A tryptophan on a helix, next to the exposed edge of a strand, marked the site studied on a GIY-YIG domain-containing protein from Paenibacillus. The binder was a nanobody. All structures and effects described here came from a structure prediction model, and real binding may differ.

Target: MEKSKRKELAYNYAHSHRPMGVYRIVNTRNDKAFVGSSLNLDGVWNKHKFMLDIGNHDNKALQADWKEYGEKAFVFEILEQIKPEEDFVAEVSELAKYRKLLPDMENKWLEQLSPYGDRGYLKKK

Starting nanobody: QLQLVESGGGLVQAGGSMRLSCAASRNILYMEVGWHRQAPGKQRELVAKILGLSASYADSVKGRFTISRDNTKNTVYLQMNSLKVEDTAVYYCAATDPKDGRTYWGQGTQVTVSS

Predicted starting complex, target first:
Amino acid sequence: MEKSKRKELAYNYAHSHRPMGVYRIVNTRNDKAFVGSSLNLDGVWNKHKFMLDIGNHDNKALQADWKEYGEKAFVFEILEQIKPEEDFVAEVSELAKYRKLLPDMENKWLEQLSPYGDRGYLKKK
Amino acid sequence: QLQLVESGGGLVQAGGSMRLSCAASRNILYMEVGWHRQAPGKQRELVAKILGLSASYADSVKGRFTISRDNTKNTVYLQMNSLKVEDTAVYYCAATDPKDGRTYWGQGTQVTVSS
């Protein structure tokens, strides 16, 4: 196997086996939720925590409650996930279809959970 | 209108296992589904719940009970292991639509744990 093909196969295998999907972050002190989606569910919570810890999270309501209640008040929950089929080697173009699918999945959860106002940290557009 | 039908209850000896099923008449993927139980003379209590892939449990059943779902069958399960006499109760399946808070209940299934 050529060196560049071997690197590509290893990348595609690792990337194609990463769970992706829809999640929520729940403040257990007031039941407010943040709902989002990610191509990498394994890393998205750590990314949120890092931005919240340095005080630079884009969601200002969530940032304020993080500061007030602390990290231990919050839980991360996976709502729905997709794993690519094991038989396919994921290329960049195959990743693009999942990138389009995730917003539709997220929107269905947004409709059901309504994480706005007193119920959560998101704003309706 | 959503119908929930519990099954799998009955008599079991202490230390035994039992699996309850809650079959739904339509897709419940986006609903919060829980198992509640009511022992004689006691208030109904939440035992386990699941929303999406995320489950939580009452302290009295953690490590012994597992809630799970099969969305292709519109069914939620409660696997009960290491059963104790105090687990004796009528077990109810409930599904709550998070959009409006409306809760649908099954008829209940009796679980009796004998010593």

Numbering ran sequentially along each chain, without an antibody scheme. At the start, the binder's Tyr30 in CDR1 lay against the target's Lys108, Trp109 and Gln112. In CDR2, Leu51 touched target Leu79 and Trp109, while Leu53 and Ser54 made backbone hydrogen bonds to the strand. Pro98 and Lys99 in CDR3 met the end of the helix. Each step swapped binder residues in the current lead, initially this starting design.

## Step 1: Positions 54 and 99

Swapping serine 54 to histidine and lysine 99 to tyrosine sharply decreased predicted affinity. The original residues had backbone bonds to target Ile78 and Gln112, respectively. The variant could not be placed reliably, and neither swap could be blamed alone.

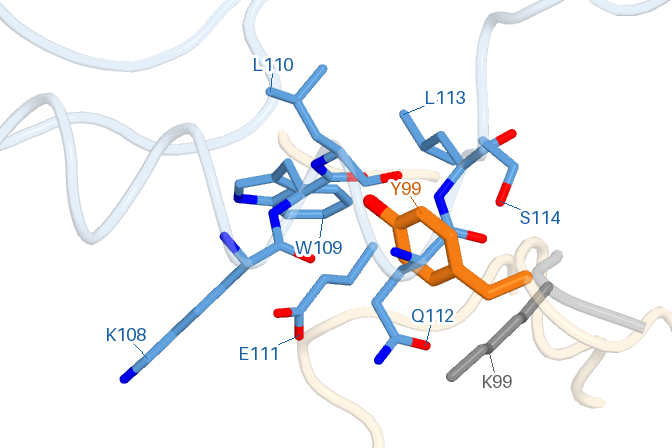
Lysine 99 (gray) to tyrosine (orange), overlaid on the earlier pose near target Gln112 and Ser114 (blue). Each close-up shows one of several predicted models, with close polar atoms joined by dashes; the description keeps to bonds found in a majority of the models.

## Step 2: Positions 29 and 54

Leucine 29 to histidine with serine 54 to tyrosine gave a predicted gain and became the current lead. Tyr54 kept serine's contacts with target Glu77 and Ile78 and also reached Val75, plausibly covering more of the strand with its ring. His29, like leucine, only grazed the target, and the binder's Leu53 lost its backbone bond to target Ile78.

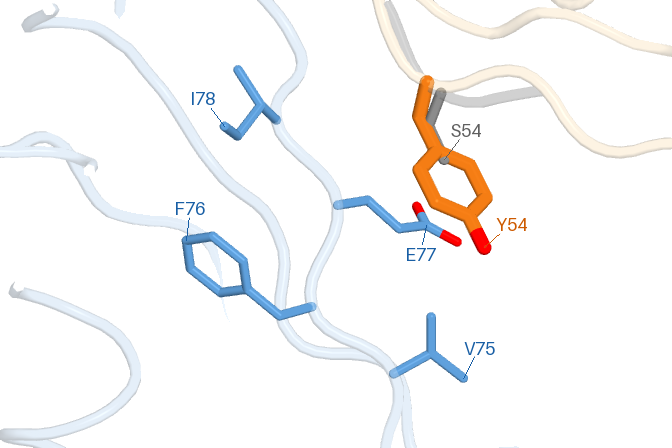
Serine 54 to tyrosine, beside target Val75, Glu77 and Ile78.

## Step 3: Position 97

The modelled interface improved with aspartate 97 to isoleucine, which was carried forward. Aspartate had brushed target Gln112, whereas isoleucine made no lasting contact. The binder's Lys99 newly touched target Ser114, so the benefit may have come indirectly, through the shape of CDR3.

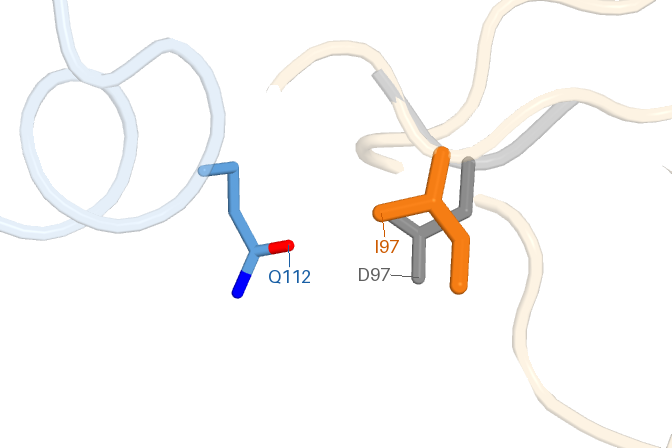
Aspartate 97 to isoleucine, with target Gln112.

## Step 4: Position 99

Lysine 99 to asparagine brought a large predicted loss. Lysine had rested on target Gln112 and Ser114, and without it no convincing arrangement emerged. Asparagine offered the same backbone groups, which suggested that side-chain length or positive charge mattered.

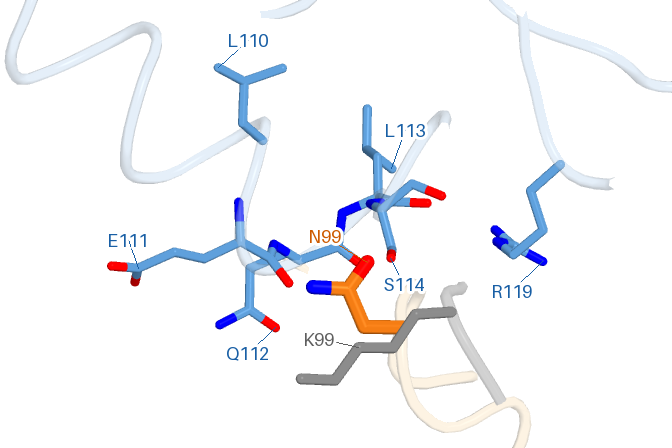
Lysine 99 to asparagine, overlaid on the earlier pose near target Gln112 and Ser114.

## Step 5: Positions 29, 31 and 53

Histidine 29 to lysine, methionine 31 to phenylalanine and leucine 53 to isoleucine were together predicted to boost binding, and all entered the current lead. Lys29 turned a glancing contact into a salt bridge with target Glu80. Ile53 left that glutamate but stayed on target Ile78, Leu79 and Gln81, while position 31 still had no steady partner. The charge pair was a plausible cause, though it was not tested alone.

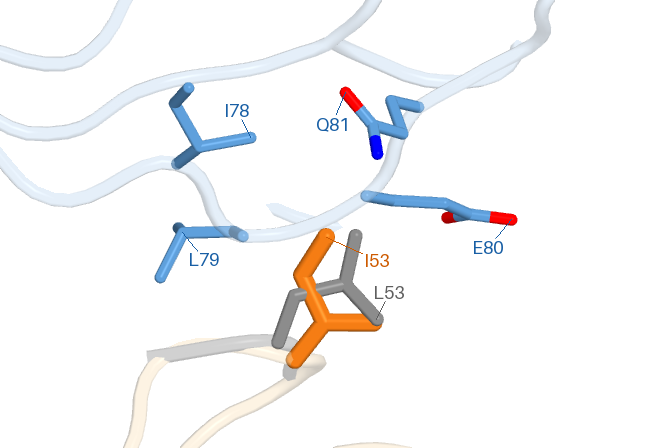
Leucine 53 to isoleucine, along target Ile78 through Gln81.

## Step 6: Position 53

Predicted affinity was essentially unchanged by isoleucine 53 to methionine, so isoleucine stayed. Methionine kept the backbone bond to target Leu79 and traded contact with Ile78 for Glu80. The position seemed to accept several nonaromatic hydrophobic shapes.

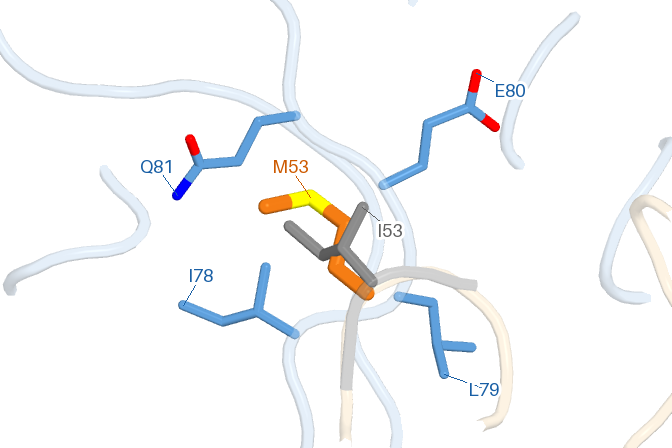
Isoleucine 53 to methionine, along target Ile78 through Gln81.

## Step 7: Positions 29 and 52

The predicted effect of lysine 29 to glutamine plus glycine 52 to isoleucine was strongly negative. No dependable complex was modelled. Neutral glutamine could not form the salt bridge to target Glu80, and isoleucine may have crowded the spot where glycine had skimmed target Leu79 and Trp109.

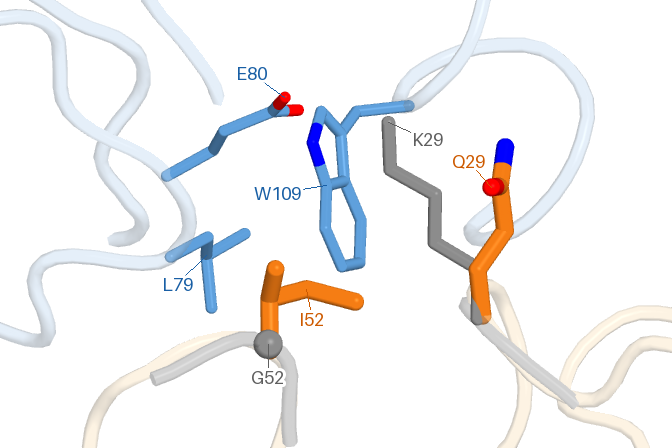
Lysine 29 to glutamine and glycine 52 to isoleucine, overlaid near target Leu79, Glu80 and Trp109.

## Step 8: Positions 30, 51 and 52

With tyrosine 30 to arginine, leucine 51 to isoleucine and glycine 52 to lysine, the modelled interface deteriorated severely. All three original residues had bordered target Trp109, and the binder's placement now became uncertain. Two new charges may have suited this largely hydrophobic patch poorly.

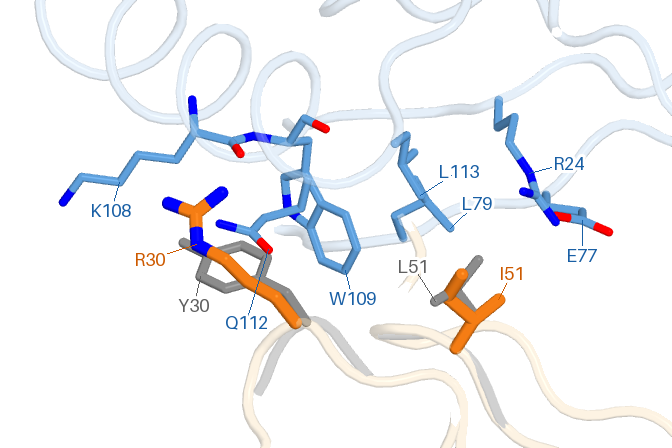
Tyrosine 30 to arginine and leucine 51 to isoleucine, overlaid near target Leu79 and Trp109.

## Step 9: Position 54

Returning tyrosine 54 to serine decreased predicted affinity. Serine still touched target Glu77 and hydrogen-bonded to Ile78, but no longer backbone to backbone, and the binder's Ile53 stopped packing against target Leu79. This single swap supported a role for tyrosine in step 2, perhaps in seating CDR2 along the strand.

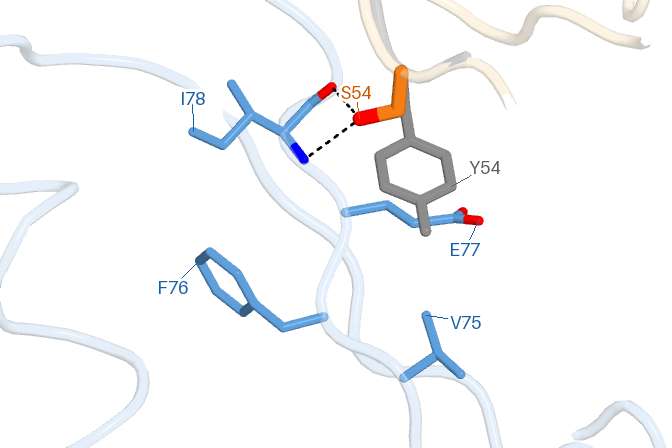
Tyrosine 54 to serine, beside target Glu77 and Ile78.

## Step 10: Positions 99 and 101

Lysine 99 to arginine with glycine 101 to arginine had a neutral predicted effect and was not kept. Arg99, also long and positive, preserved most of lysine's contacts and added a hydrogen bond to the backbone of target Glu111. Unlike glycine, Arg101 reached target Arg119, where repulsion between like charges may have offset the added contact.

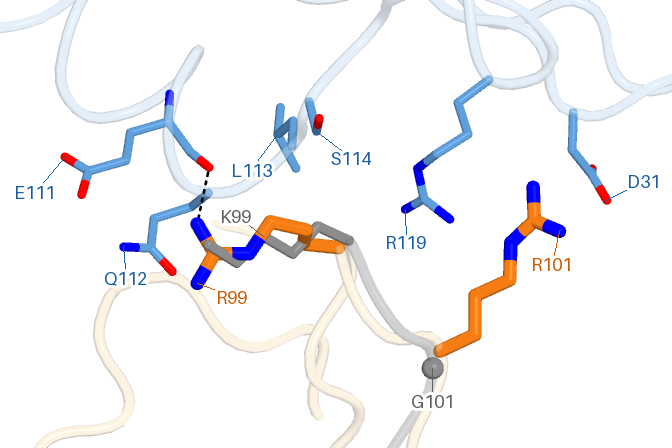
Lysine 99 and glycine 101 to arginine, near target Glu111, Gln112 and Arg119.

## Step 11: Positions 98 and 99

Proline 98 to tryptophan and lysine 99 to aspartate were predicted to diminish binding. Tryptophan spread over target Gln112, Leu113 and Arg119 but lost proline's backbone bond to that arginine. The short, acidic Asp99 gave up lysine's hydrogen bonds and scarcely reached target Gln112. The extra bulk apparently did not compensate.

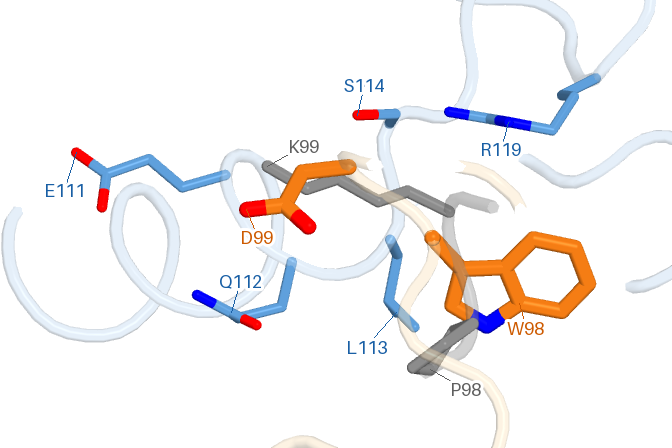
Proline 98 to tryptophan and lysine 99 to aspartate, near target Gln112, Leu113 and Arg119.

## Step 12: Positions 30 and 98

Swapping tyrosine 30 to glutamine and proline 98 to glutamate produced a steep predicted loss. The two rings had lain against target Trp109 and Leu113, respectively. Flexible polar replacements probably matched those nonpolar surfaces badly, although the complex was too uncertain to inspect.

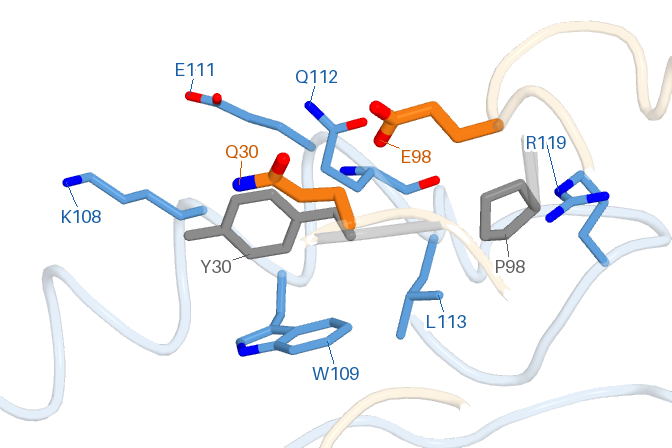
Tyrosine 30 to glutamine and proline 98 to glutamate, overlaid near target Trp109 and Leu113.

## Step 13: Position 30

On its own, tyrosine 30 to aspartate greatly decreased predicted affinity. With a small charged group replacing the ring that had covered target Lys108, Trp109 and Gln112, the binder found no reliable position. This pointed to Tyr30 as an anchor on the helix.

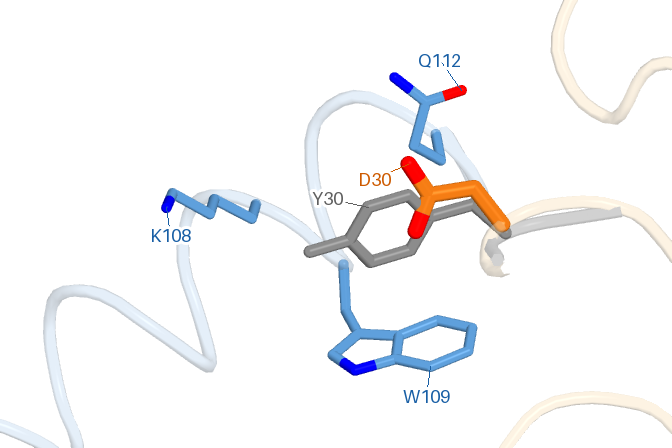
Tyrosine 30 to aspartate, overlaid near target Lys108, Trp109 and Gln112.

## Step 14: Position 54

For tyrosine 54 to aspartate, the predicted effect was negative. The swap put a negative charge beside target Glu77, probably causing repulsion, and the backbone bond to target Ile78 disappeared. As with serine, the binder's Ile53 lost its packing against target Leu79.

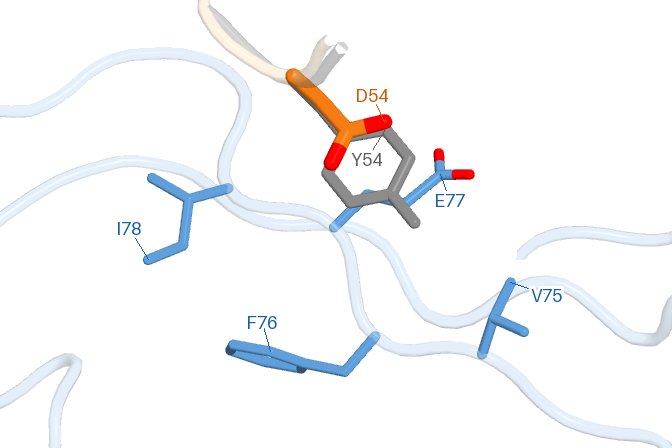
Tyrosine 54 to aspartate, beside target Glu77 and Ile78.

## Step 15: Positions 30, 53 and 54

Tyrosine 30 to tryptophan, isoleucine 53 to phenylalanine and tyrosine 54 to phenylalanine made the modelled interface deteriorate markedly. Trp30 kept the same partners on the helix. Phe53, however, retained only its backbone bond, and Phe54 touched target Val75 and Glu77 without bonding to Ile78. The contacts suggested trouble in CDR2, though no swap was isolated.

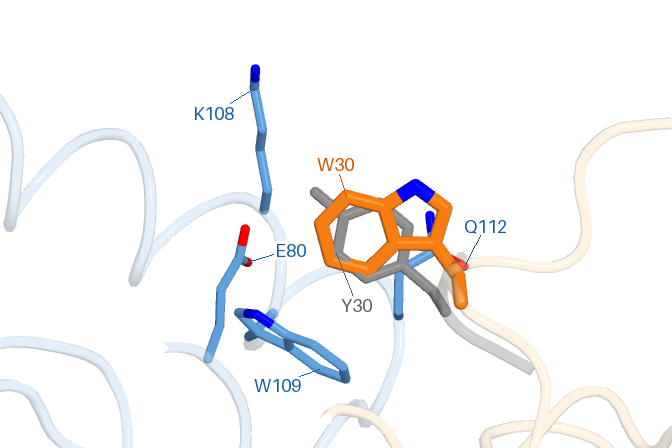
Tyrosine 30 to tryptophan, with target Lys108, Trp109 and Gln112.

## Step 16: Positions 30 and 52

Tyrosine 30 to lysine with glycine 52 to leucine was predicted to diminish binding greatly. No trustworthy placement remained. Lysine may have been repelled by target Lys108 where the ring had rested, or leucine may have lacked room beside target Leu79 and Trp109.

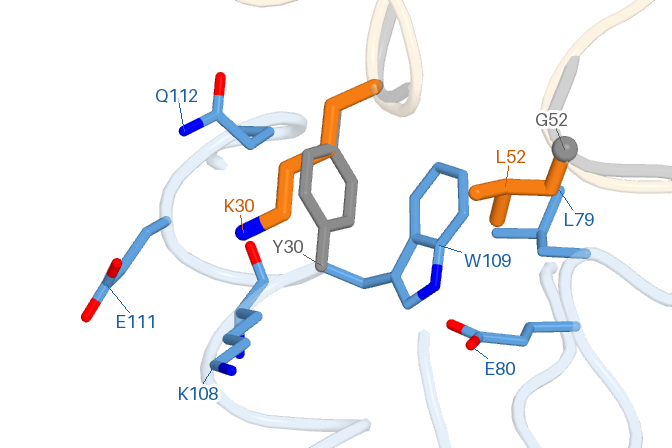
Tyrosine 30 to lysine and glycine 52 to leucine, overlaid near target Leu79, Lys108 and Trp109.

## Step 17: Positions 52, 54 and 99

Glycine 52 to serine, tyrosine 54 to threonine and lysine 99 to phenylalanine gave a large predicted loss. The binder sat differently, with Ser52 hydrogen-bonded to target Arg24 and Glu77, and Thr54 bonded to Glu77 instead of Ile78. Phe99 left the helix for target Glu71 and Lys72. The new bonds apparently could not replace the earlier fit.

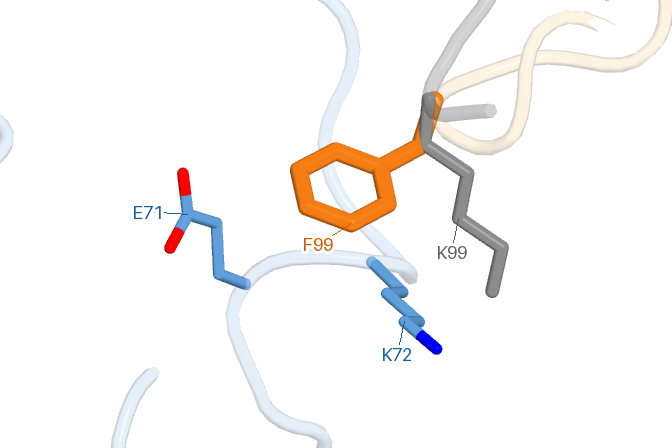
Lysine 99 to phenylalanine near target Glu71 and Lys72, with the old binder laid onto the new pose.

## What the predictions favored

The best design was the current lead from step 5, a large predicted gain over the start. Its net swaps were leucine 29 to lysine, methionine 31 to phenylalanine, leucine 53 to isoleucine, serine 54 to tyrosine and aspartate 97 to isoleucine, and its interface was modelled with confidence.

Final nanobody: QLQLVESGGGLVQAGGSMRLSCAASRNIKYFEVGWHRQAPGKQRELVAKILGIYASYADSVKGRFTISRDNTKNTVYLQMNSLKVEDTAVYYCAATIPKDGRTYWGQGTQVTVSS

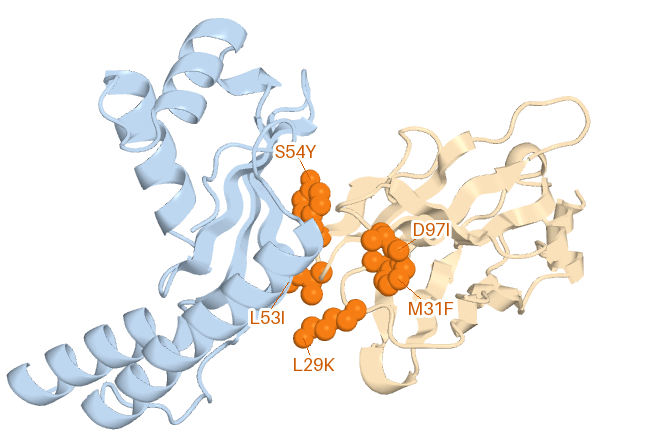
The final complex, with the target pale blue, the binder pale orange and changed side chains as orange spheres.

The predictions favored a binder that spanned helix and strand. Around target Trp109, that meant the aromatic Tyr30 and hydrophobic Leu51. Along the strand, it meant a nonaromatic hydrophobic residue at binder position 53 and tyrosine at 54, both bonded backbone to backbone, with Lys29 facing target Glu80. At the end of the helix, the favored CDR3 had isoleucine at 97 in a supporting role, proline at 98 and a long, positive side chain at 99.

The predictions argued against aspartate at binder positions 30 or 54, serine at 54 and asparagine at 99. Replacing Gly52 or Pro98, or putting phenylalanine at 53, also looked unfavorable, although those swaps were only ever tried alongside others.